# Editing a nanobody against a bacterial hemoglobin-like protein

A tryptophan, with its broad ring and hydrogen-bonding nitrogen, stood out on the helical surface of the target, a hemoglobin-like protein from Pseudomonadota. The binder was a 115-residue nanobody. Every structure below, and every gain, loss or tie, was computed rather than measured.

Target: MTDADTETPNPERTPYAIVGGEAVVRKLVDTFYDQMDEDPDFFGIRKLHPPSLATSREKLYMFLTGWLGGPPLYTAEFGHPRLRARHLPFAIGEAERDQWMTCMTQAMEVVGIPPEMRTQLEASFANTADWMRNKDG

Starting binder: EVQLVESGGGLVQAGESLRLSCAASGSSLPFNFMGWYRQPPGKQREGVAAILANGFLDYAESVKGRFAISKANAKNTVYLQMNSLRPEDTAVYYCKVAPGFRTYWGQGTQVTVSS

Predicted structure:
Amino acid sequence: MTDADTETPNPERTPYAIVGGEAVVRKLVDTFYDQMDEDPDFFGIRKLHPPSLATSREKLYMFLTGWLGGPPLYTAEFGHPRLRARHLPFAIGEAERDQWMTCMTQAMEVVGIPPEMRTQLEASFANTADWMRNKDG
Amino acid sequence: EVQLVESGGGLVQAGESLRLSCAASGSSLPFNFMGWYRQPPGKQREGVAAILANGFLDYAESVKGRFAISKANAKNTVYLQMNSLRPEDTAVYYCKVAPGFRTYWGQGTQVTVSS
């Protein structure tokens, strides 16, 4: 391998590939929503979702796959995610941001994402989650 | 430590343009987040435009099509091009960057749009 090879994107170096690809991302999303649905500590974000989480599971799987450097499933199906605009109808403050982050952090630990990768992803997710806040509190 | 300096604010008339700059210093920068927020008079601070960790650009609906966020890595600078300004765009504009978990805010630059 030469230094010239590092100028071309390598799918094997993406967080998507490192965590285990489709199977792990699917398990992460399902674990995340199972926790949100079952644990009353996450009621603040659970109540923002419809009674069925089926569509939410599929959309988050598609979005995270592309977010982590995998196939751009969400944008291929739905176009621009418009993250802030799509979350504007919901009251999302510091409490909802924190619940989302705790839920995701626990899910990453349950599915066995390695600690160093978890730390990297948590910083990325935290900044994105904070971007979606639309109220104080 | 990262320090941020915003510039480019001022008083303009409706329909005009401004470009805000946010120069970062203190260390080399891969950023998980770079963004602009604004605080209108008497209101909460709100997000305006962001470059997210995956390089994705996202905008508040009220500015989409009029504002454009960009960066110049060689200058460690993030920009906000604001076109077709309206009086409701009047606010103090803040730059925010996050190299990791720690976030850094600029001091703010006033933008005032008169009718």
């Amino acid at each position: 391998m030469t230094d010239a090879d590092t100028e071309t994107p390598n799918p094997e170096r993406t967080p998507y590939a490192i965590v285990g690809g489709e199977a792990v991302v699917r398990k992460l999303v399902d674990t995340f929503y199972d926790q949100m649905d079952e644990d009353p500590d996450f009621f603040g974000i659970r109540k923002l979702h419809p009674p069925s989480l089926a569509t939410s599971r599929e959309k988050l799987y598609m979005f995270l796959t592309g977010w982590l450097g995998g196939p751009p499933l969400y944008t291929a199906e739905f176009g621009h995610p418009r993250l802030r605009a799509r979350h504007l109808p919901f009251a999302i403050g510091e409490a909802e941001r924190d619940q989302w982050m705790t839920c995701m952090t626990q899910a990453m630990e349950v599915v066995g994402i390695p600690p160093e990768m978890r730390t990297q992803l948590e910083a990325s997710f935290a900044n994105t989650a904070d971007w979606m806040r639309n109220k104080d509190g | 430590e990262v320090q941020l300096v915003e510039s480019g604010g001022g008083l303009v008339q409706a329909g005009e343009s401004l470009r805000l700059s946010c120069a970062a210093s203190g260390s080399s920068l891969p950023f998980n987040f770079m963004g602009w927020y604004r605080q209108p008079p008497g209101k909460q601070r709100e997000g305006v435009a962001a470059i997210l960790a995956n390089g994705f650009l996202d905008y508040a609906e009220s500015v989409k099509g009029r504002f454009a966020i960009s960066k110049a890595n060689a200058k460690n600078t993030v920009y906000l091009q604001m076109n077709s300004l309206r009086p409701e765009d009047t606010a103090v504009y803040y730059c925010k960057v996050a190299p990791g978990f720690r976030t850094y805010w600029g001091q703010g630059t006033q933008v005032t749009v008169s009718s």

Residues were numbered sequentially along each chain, without an antibody scheme. That tryptophan, target Trp131, initially lay against binder Phe33, Tyr37, Ala50, Leu52 and Asp58. Each mutant was compared with the parent sequence, meaning the best design up to that point. All edits were in the binder.

## 1. p.Asn54Thr/p.Phe56Leu/p.Gly100Leu

With p.Asn54Thr/p.Phe56Leu/p.Gly100Leu, predicted affinity fell sharply. In the parent sequence, CDR2 residues Asn54 and Phe56 rested on target Trp67 and Pro81, respectively, while the backbone of CDR3 Gly100 hydrogen-bonded to target Asn127. The mutant could not be placed reliably, and no single edit could be blamed.

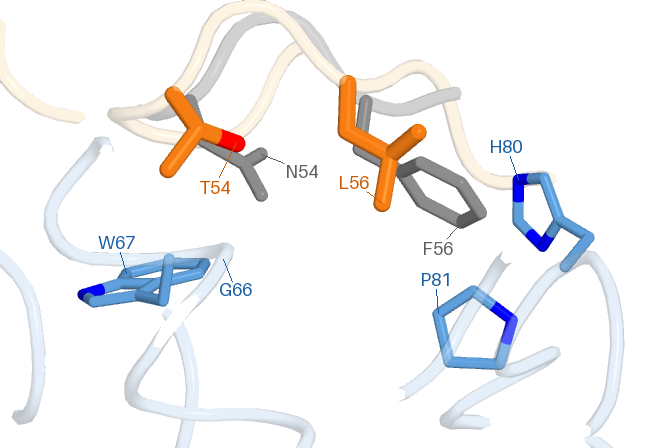
Edits p.Phe56Leu/p.Asn54Thr near target Trp67 and Pro81, with old side chains gray, new ones orange and target residues blue. Only one of the repeated predictions is pictured each time, with dashes for its possible hydrogen bonds; the discussion ignores those that don't recur across predictions.

## 2. p.Ala53Pro/p.Phe56Leu/p.Phe101Leu

The binder bearing p.Ala53Pro/p.Phe56Leu/p.Phe101Leu outperformed the parent sequence in predicted binding. In CDR2, Pro53 kept alanine's contact with target Trp67 and added Ser124, while Leu56 reached beyond target Pro81 to His80 and Leu83. CDR3 Leu101 retained target Ala123 but left Glu122 and Ala126.

Elsewhere, binder Asn32 gained hydrogen bonds to target Ser124 and Asn127. The loops may have seated better, though the credit could not be divided. This mutant became the parent sequence.

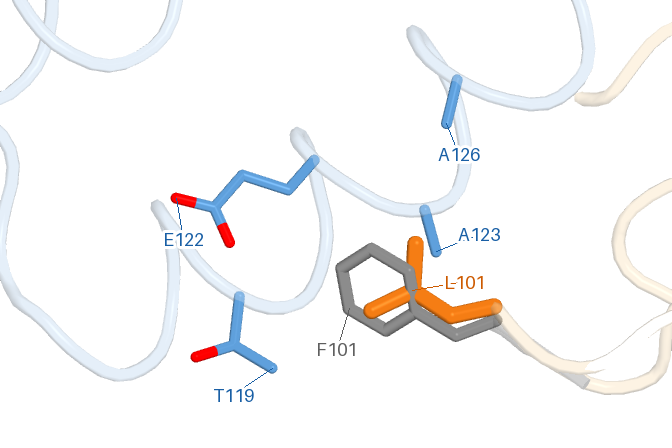
Edit p.Phe101Leu beside target Glu122, Ala123 and Ala126.

## 3. p.Gly100Gln

The computed verdict on p.Gly100Gln was neutral for binding. Glutamine kept the backbone hydrogen bond to target Asn127, which needs no particular side chain, and added no contact. Binder Asn32 slipped off target Ala123 at no evident cost. The parent sequence kept its glycine.

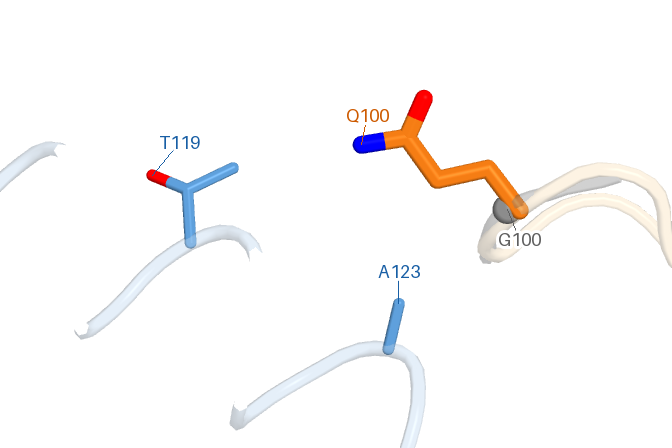
Edit p.Gly100Gln near target Thr119 and Ala123.

## 4. p.Asp58Val

In the model, p.Asp58Val rendered the binder far less sticky toward the target. Asp58, in CDR2, had hydrogen-bonded to target Trp131 and to the backbone of target Leu83 and Arg84. Valine's hydrocarbon side chain cannot accept such bonds, which probably explains why no credible complex emerged.

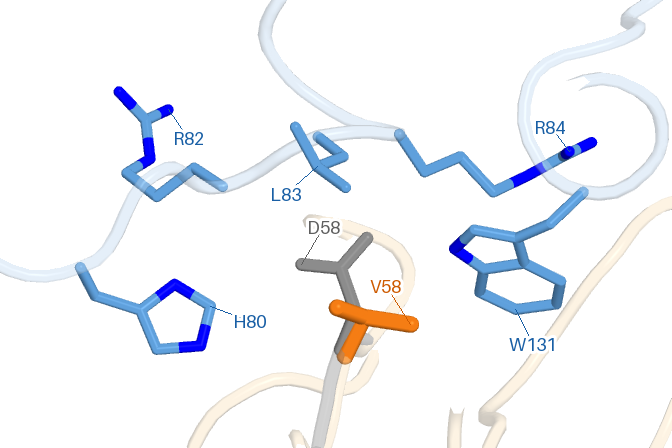
Edit p.Asp58Val laid onto the parent's pose, with target Leu83, Arg84 and Trp131.

## 5. p.Leu57Phe/p.Asp58Ser

Predicted binding after p.Leu57Phe/p.Asp58Ser deteriorated. Serine still hydrogen-bonded to target Trp131 but lost the backbone of Leu83 and Arg84, and Phe57 gave up leucine's backbone bond to target His80. The binder shifted, gaining backbone bonds to target Asn134 and Asp136 but breaking the salt bridge from its Glu61 to target Arg82. A small hydroxyl seemed only a partial substitute for aspartate, although Phe57 may have shared the blame.

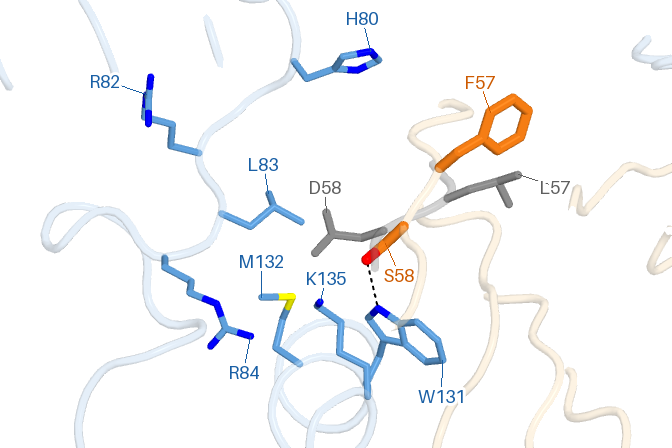
Edits p.Asp58Ser/p.Leu57Phe near target His80, Leu83, Arg84 and Trp131.

## 6. p.Asn32His/p.Leu57Val/p.Tyr59Asn

The likely effect of p.Asn32His/p.Leu57Val/p.Tyr59Asn was weaker predicted binding. In CDR1, His32 kept the hydrogen bond to target Ser124 but lost Asn127 and Ala123. Val57 preserved the backbone bond to target His80, while Asn59 lost tyrosine's glancing contact with target Arg84 and Trp131. Either set of losses could have mattered.

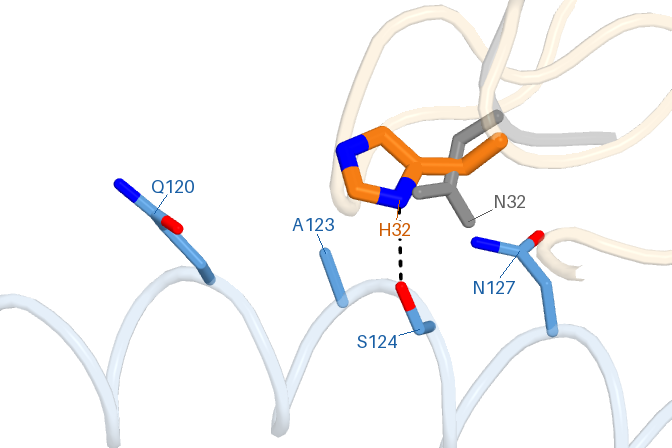
Edit p.Asn32His beside target Ala123, Ser124 and Asn127.

## 7. p.Asp58Ala

With p.Asp58Ala, computed affinity dropped steeply, and the binder found no dependable position. Alanine is small, so crowding by valine was unlikely to be the whole explanation in mutant 4. Both edits removed the oxygens available to target Trp131 and the Leu83–Arg84 backbone, pointing to a need for polar chemistry here.

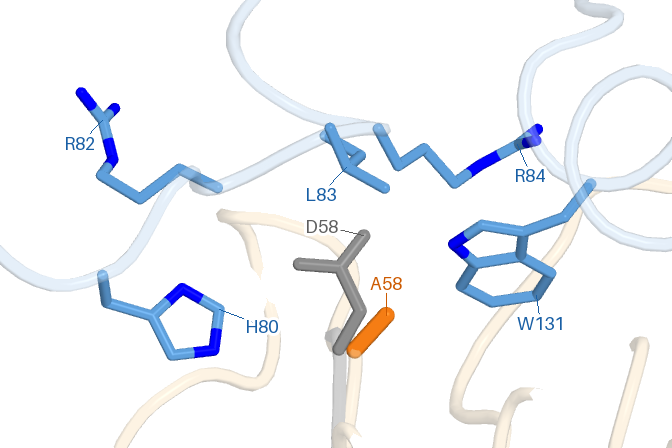
Edit p.Asp58Ala laid onto the parent's pose, with target Leu83, Arg84 and Trp131.

## 8. p.Leu56Ile/p.Lys96Asn

The binder bearing p.Leu56Ile/p.Lys96Asn greatly underperformed the parent sequence in the predictions, yielding no trustworthy complex. Leu56 had nestled against target His80, Pro81 and Leu83, and CDR3 Lys96 had formed a salt bridge with target Asp130. Isoleucine branches closer to the backbone, and asparagine is short and uncharged, so lost fit, lost charge or both could have been responsible.

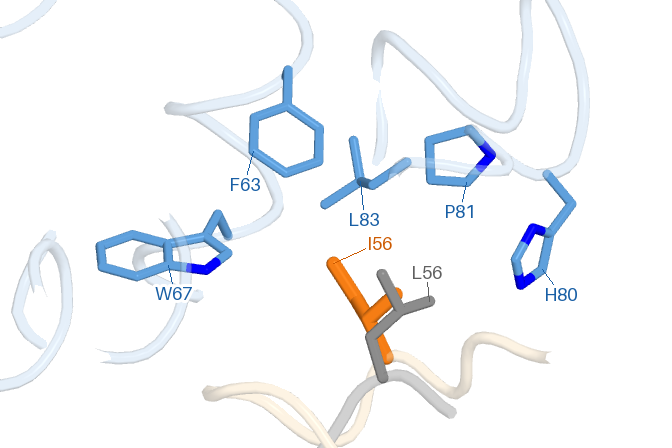
Edit p.Leu56Ile beside target His80, Pro81 and Leu83.

## 9. p.Asn54Arg

The edit p.Asn54Arg was predicted to destabilize binding. Arginine lay against target Trp67, as asparagine had, but binder Asn32 lost its contacts with target Ala123, Ser124 and Asn127. The long, charged side chain may have disturbed how the neighboring loop sat.

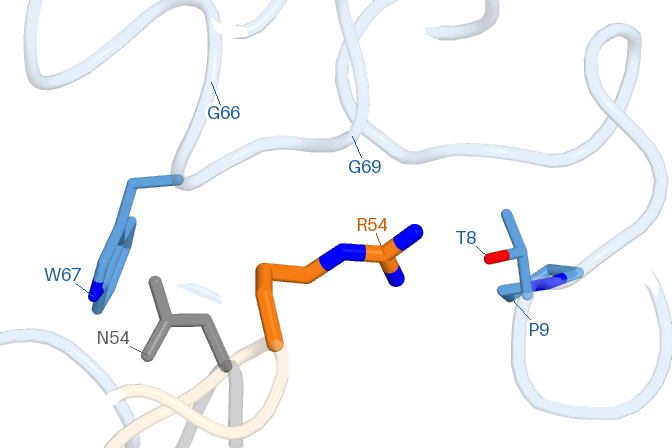
Edit p.Asn54Arg near target Gly66, Trp67 and Gly69.

## 10. p.Leu52Phe

As modelled, p.Leu52Phe made the binder less sticky. Leucine in CDR2 had touched target Trp67 and Trp131, and phenylalanine added Leu83 and Thr128. Binder Lys96 gained a hydrogen bond to target Asn127, but binder Asn32 lost its bonds to Ser124 and Asn127. The larger ring perhaps made its extra contacts at the expense of the surrounding fit.

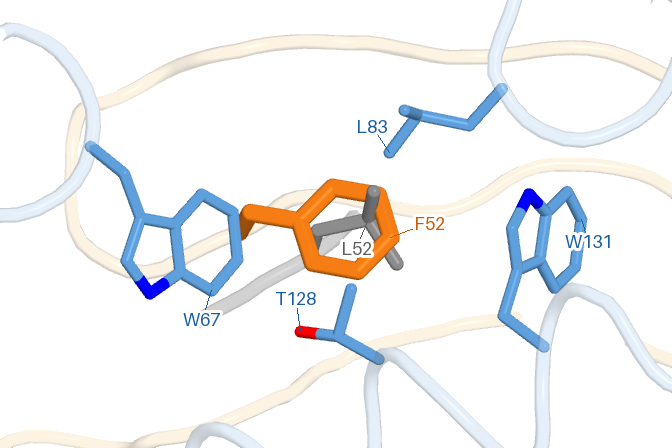
Edit p.Leu52Phe among target Trp67, Leu83, Thr128 and Trp131.

## 11. p.Phe33Ile/p.Asn54Gly

Computed binding after p.Phe33Ile/p.Asn54Gly improved. CDR1 Ile33 kept target Asn127 but released Trp131, and Gly54 replaced packing against target Trp67 with a hydrogen bond between their backbones. The binder repositioned, with its framework Gly47 bonding to the backbone of target Asn134 and its Asp58 forming a salt bridge with target Lys135.

Binder Asn32 lost its bond to target Ser124, so that bond was apparently dispensable. Smaller residues may have let the binder settle differently, though neither edit was tested alone. This mutant became the parent sequence.

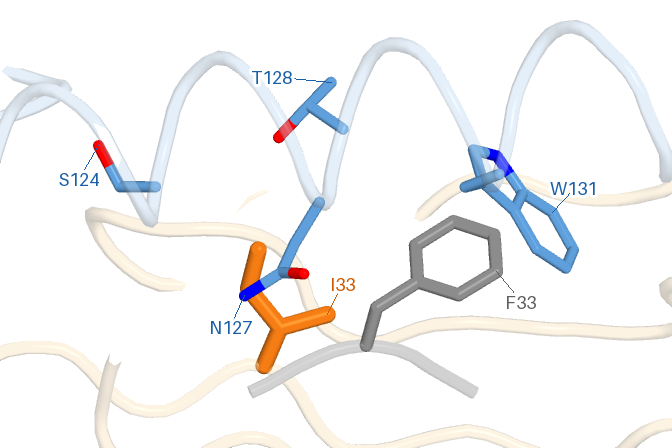
Edit p.Phe33Ile near target Asn127, Thr128 and Trp131.

## 12. p.Phe31Leu

The predicted effect of p.Phe31Leu was stronger binding. In CDR1, phenylalanine had touched target Pro15, Gln120, Leu121 and Ser124. Leucine gave up Ser124 but reached Trp67 and Leu68, and binder Ile33 picked up target Thr128. A smaller, flexible hydrocarbon apparently fitted this largely hydrophobic patch better than a flat ring. The edit was carried into the parent sequence.

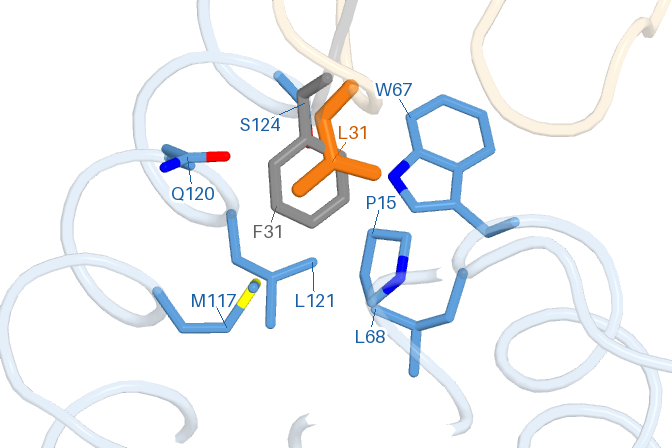
Edit p.Phe31Leu among target Pro15, Trp67, Leu68, Gln120 and Leu121.

## 13. p.Ala50Phe/p.Ala98Gly

With p.Ala50Phe/p.Ala98Gly, modelled affinity fell a long way. CDR2 Phe50 contacted only target Trp131, just as alanine had, while CDR3 Gly98 merely grazed target Asn127, against which alanine had rested. Binder Gly100 lost its bond to Asn127, and binder Leu31 left target Trp67. Added bulk, a looser CDR3 or both may have unseated these contacts.

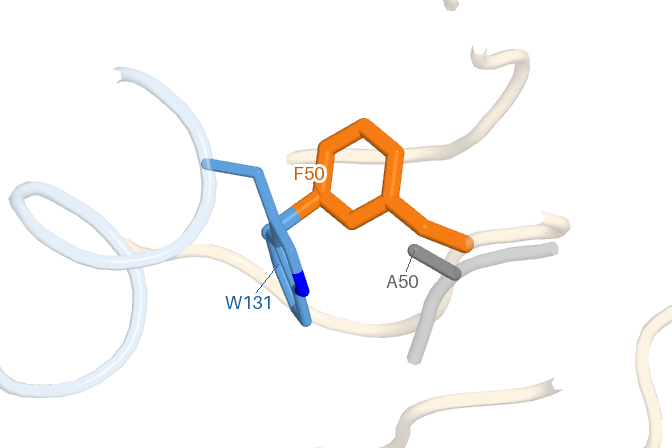
Edit p.Ala50Phe beside target Trp131.

## 14. p.Ile33Arg/p.Leu52Phe

The binder bearing p.Ile33Arg/p.Leu52Phe fell far short of the parent sequence in predicted binding, and no convincing arrangement was found. Ile33 had lain against target Asn127 and Thr128, and Leu52 against Thr128 and Trp131. Enlarging both, and adding a charge, plausibly crowded this helix. Phe52 had already been unfavorable in mutant 10, leaving arginine's share uncertain.

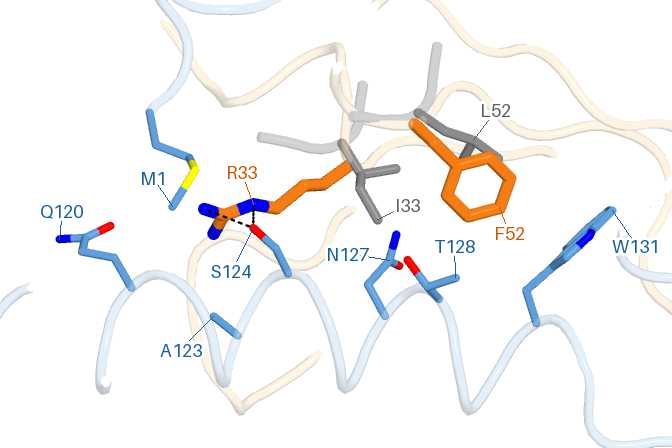
Edits p.Leu52Phe/p.Ile33Arg near target Asn127, Thr128 and Trp131.

## 15. p.Leu31Ile/p.Ile33Phe

The computed verdict on p.Leu31Ile/p.Ile33Phe was strongly destabilizing for binding. Ile31 held none of leucine's contacts steadily, and the restored Phe33 traded target Thr128 for Trp131. The binder shifted, losing its links to target Asn134 and Lys135. Binder Asn32 bonded to target Ser124 and Asn127, without rescuing it. Vacating the hydrophobic patch probably hurt, but the two edits could not be separated.

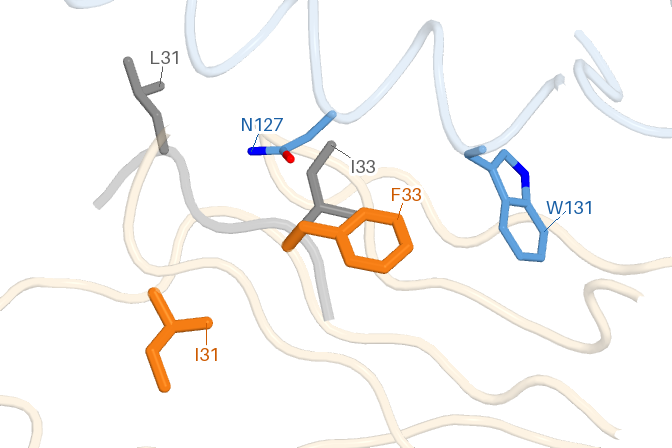
Edits p.Leu31Ile/p.Ile33Phe with the old binder laid onto the new pose, near target Asn127 and Trp131.

## What the predictions favored

Mutant 12 was the best overall, with a confidently modelled interface and far better predicted binding than the start. It carried p.Phe31Leu/p.Phe33Ile/p.Ala53Pro/p.Asn54Gly/p.Phe56Leu/p.Phe101Leu.

Final binder: EVQLVESGGGLVQAGESLRLSCAASGSSLPLNIMGWYRQPPGKQREGVAAILPGGLLDYAESVKGRFAISKANAKNTVYLQMNSLRPEDTAVYYCKVAPGLRTYWGQGTQVTVSS

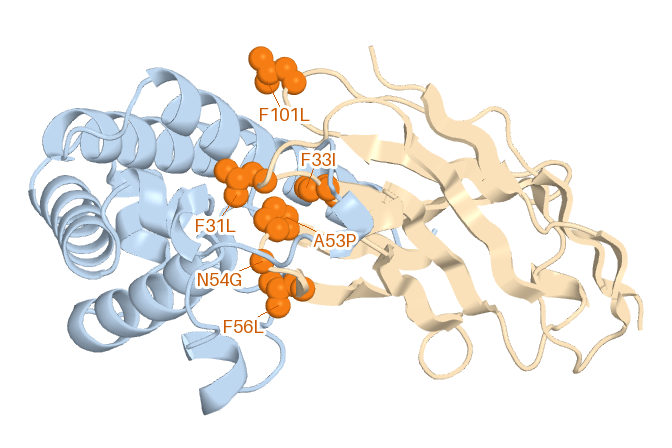
The final complex, with the target pale blue, the binder pale orange and side chains that differ from the start as orange spheres.

The predictions favored moderate hydrophobic side chains, anchored by well-placed polar ones. Single edits supported binder Leu31 in the patch around target Trp67, Leu68 and Leu121, Leu52 against target Trp131, and Asp58, which ended up hydrogen-bonded to Trp131 and paired with target Lys135.

On less direct evidence, they favored binder Ile33 and Ala98 along the target's Asn127 helix, Ala50 against Trp131, Pro53 and Gly54 at Trp67, Leu56 at Pro81, Leu101 at Ala123, and Lys96 opposite Asp130. Binder positions 57 and 100 contributed through their backbones.

The clearest things to avoid were nonpolar replacements for Asp58, phenylalanine at 31 or 52, and arginine at 54. Isoleucine at 31 or 56, arginine at 33 and phenylalanine at 50 appeared only in poorly scoring combinations, and so remained suspect.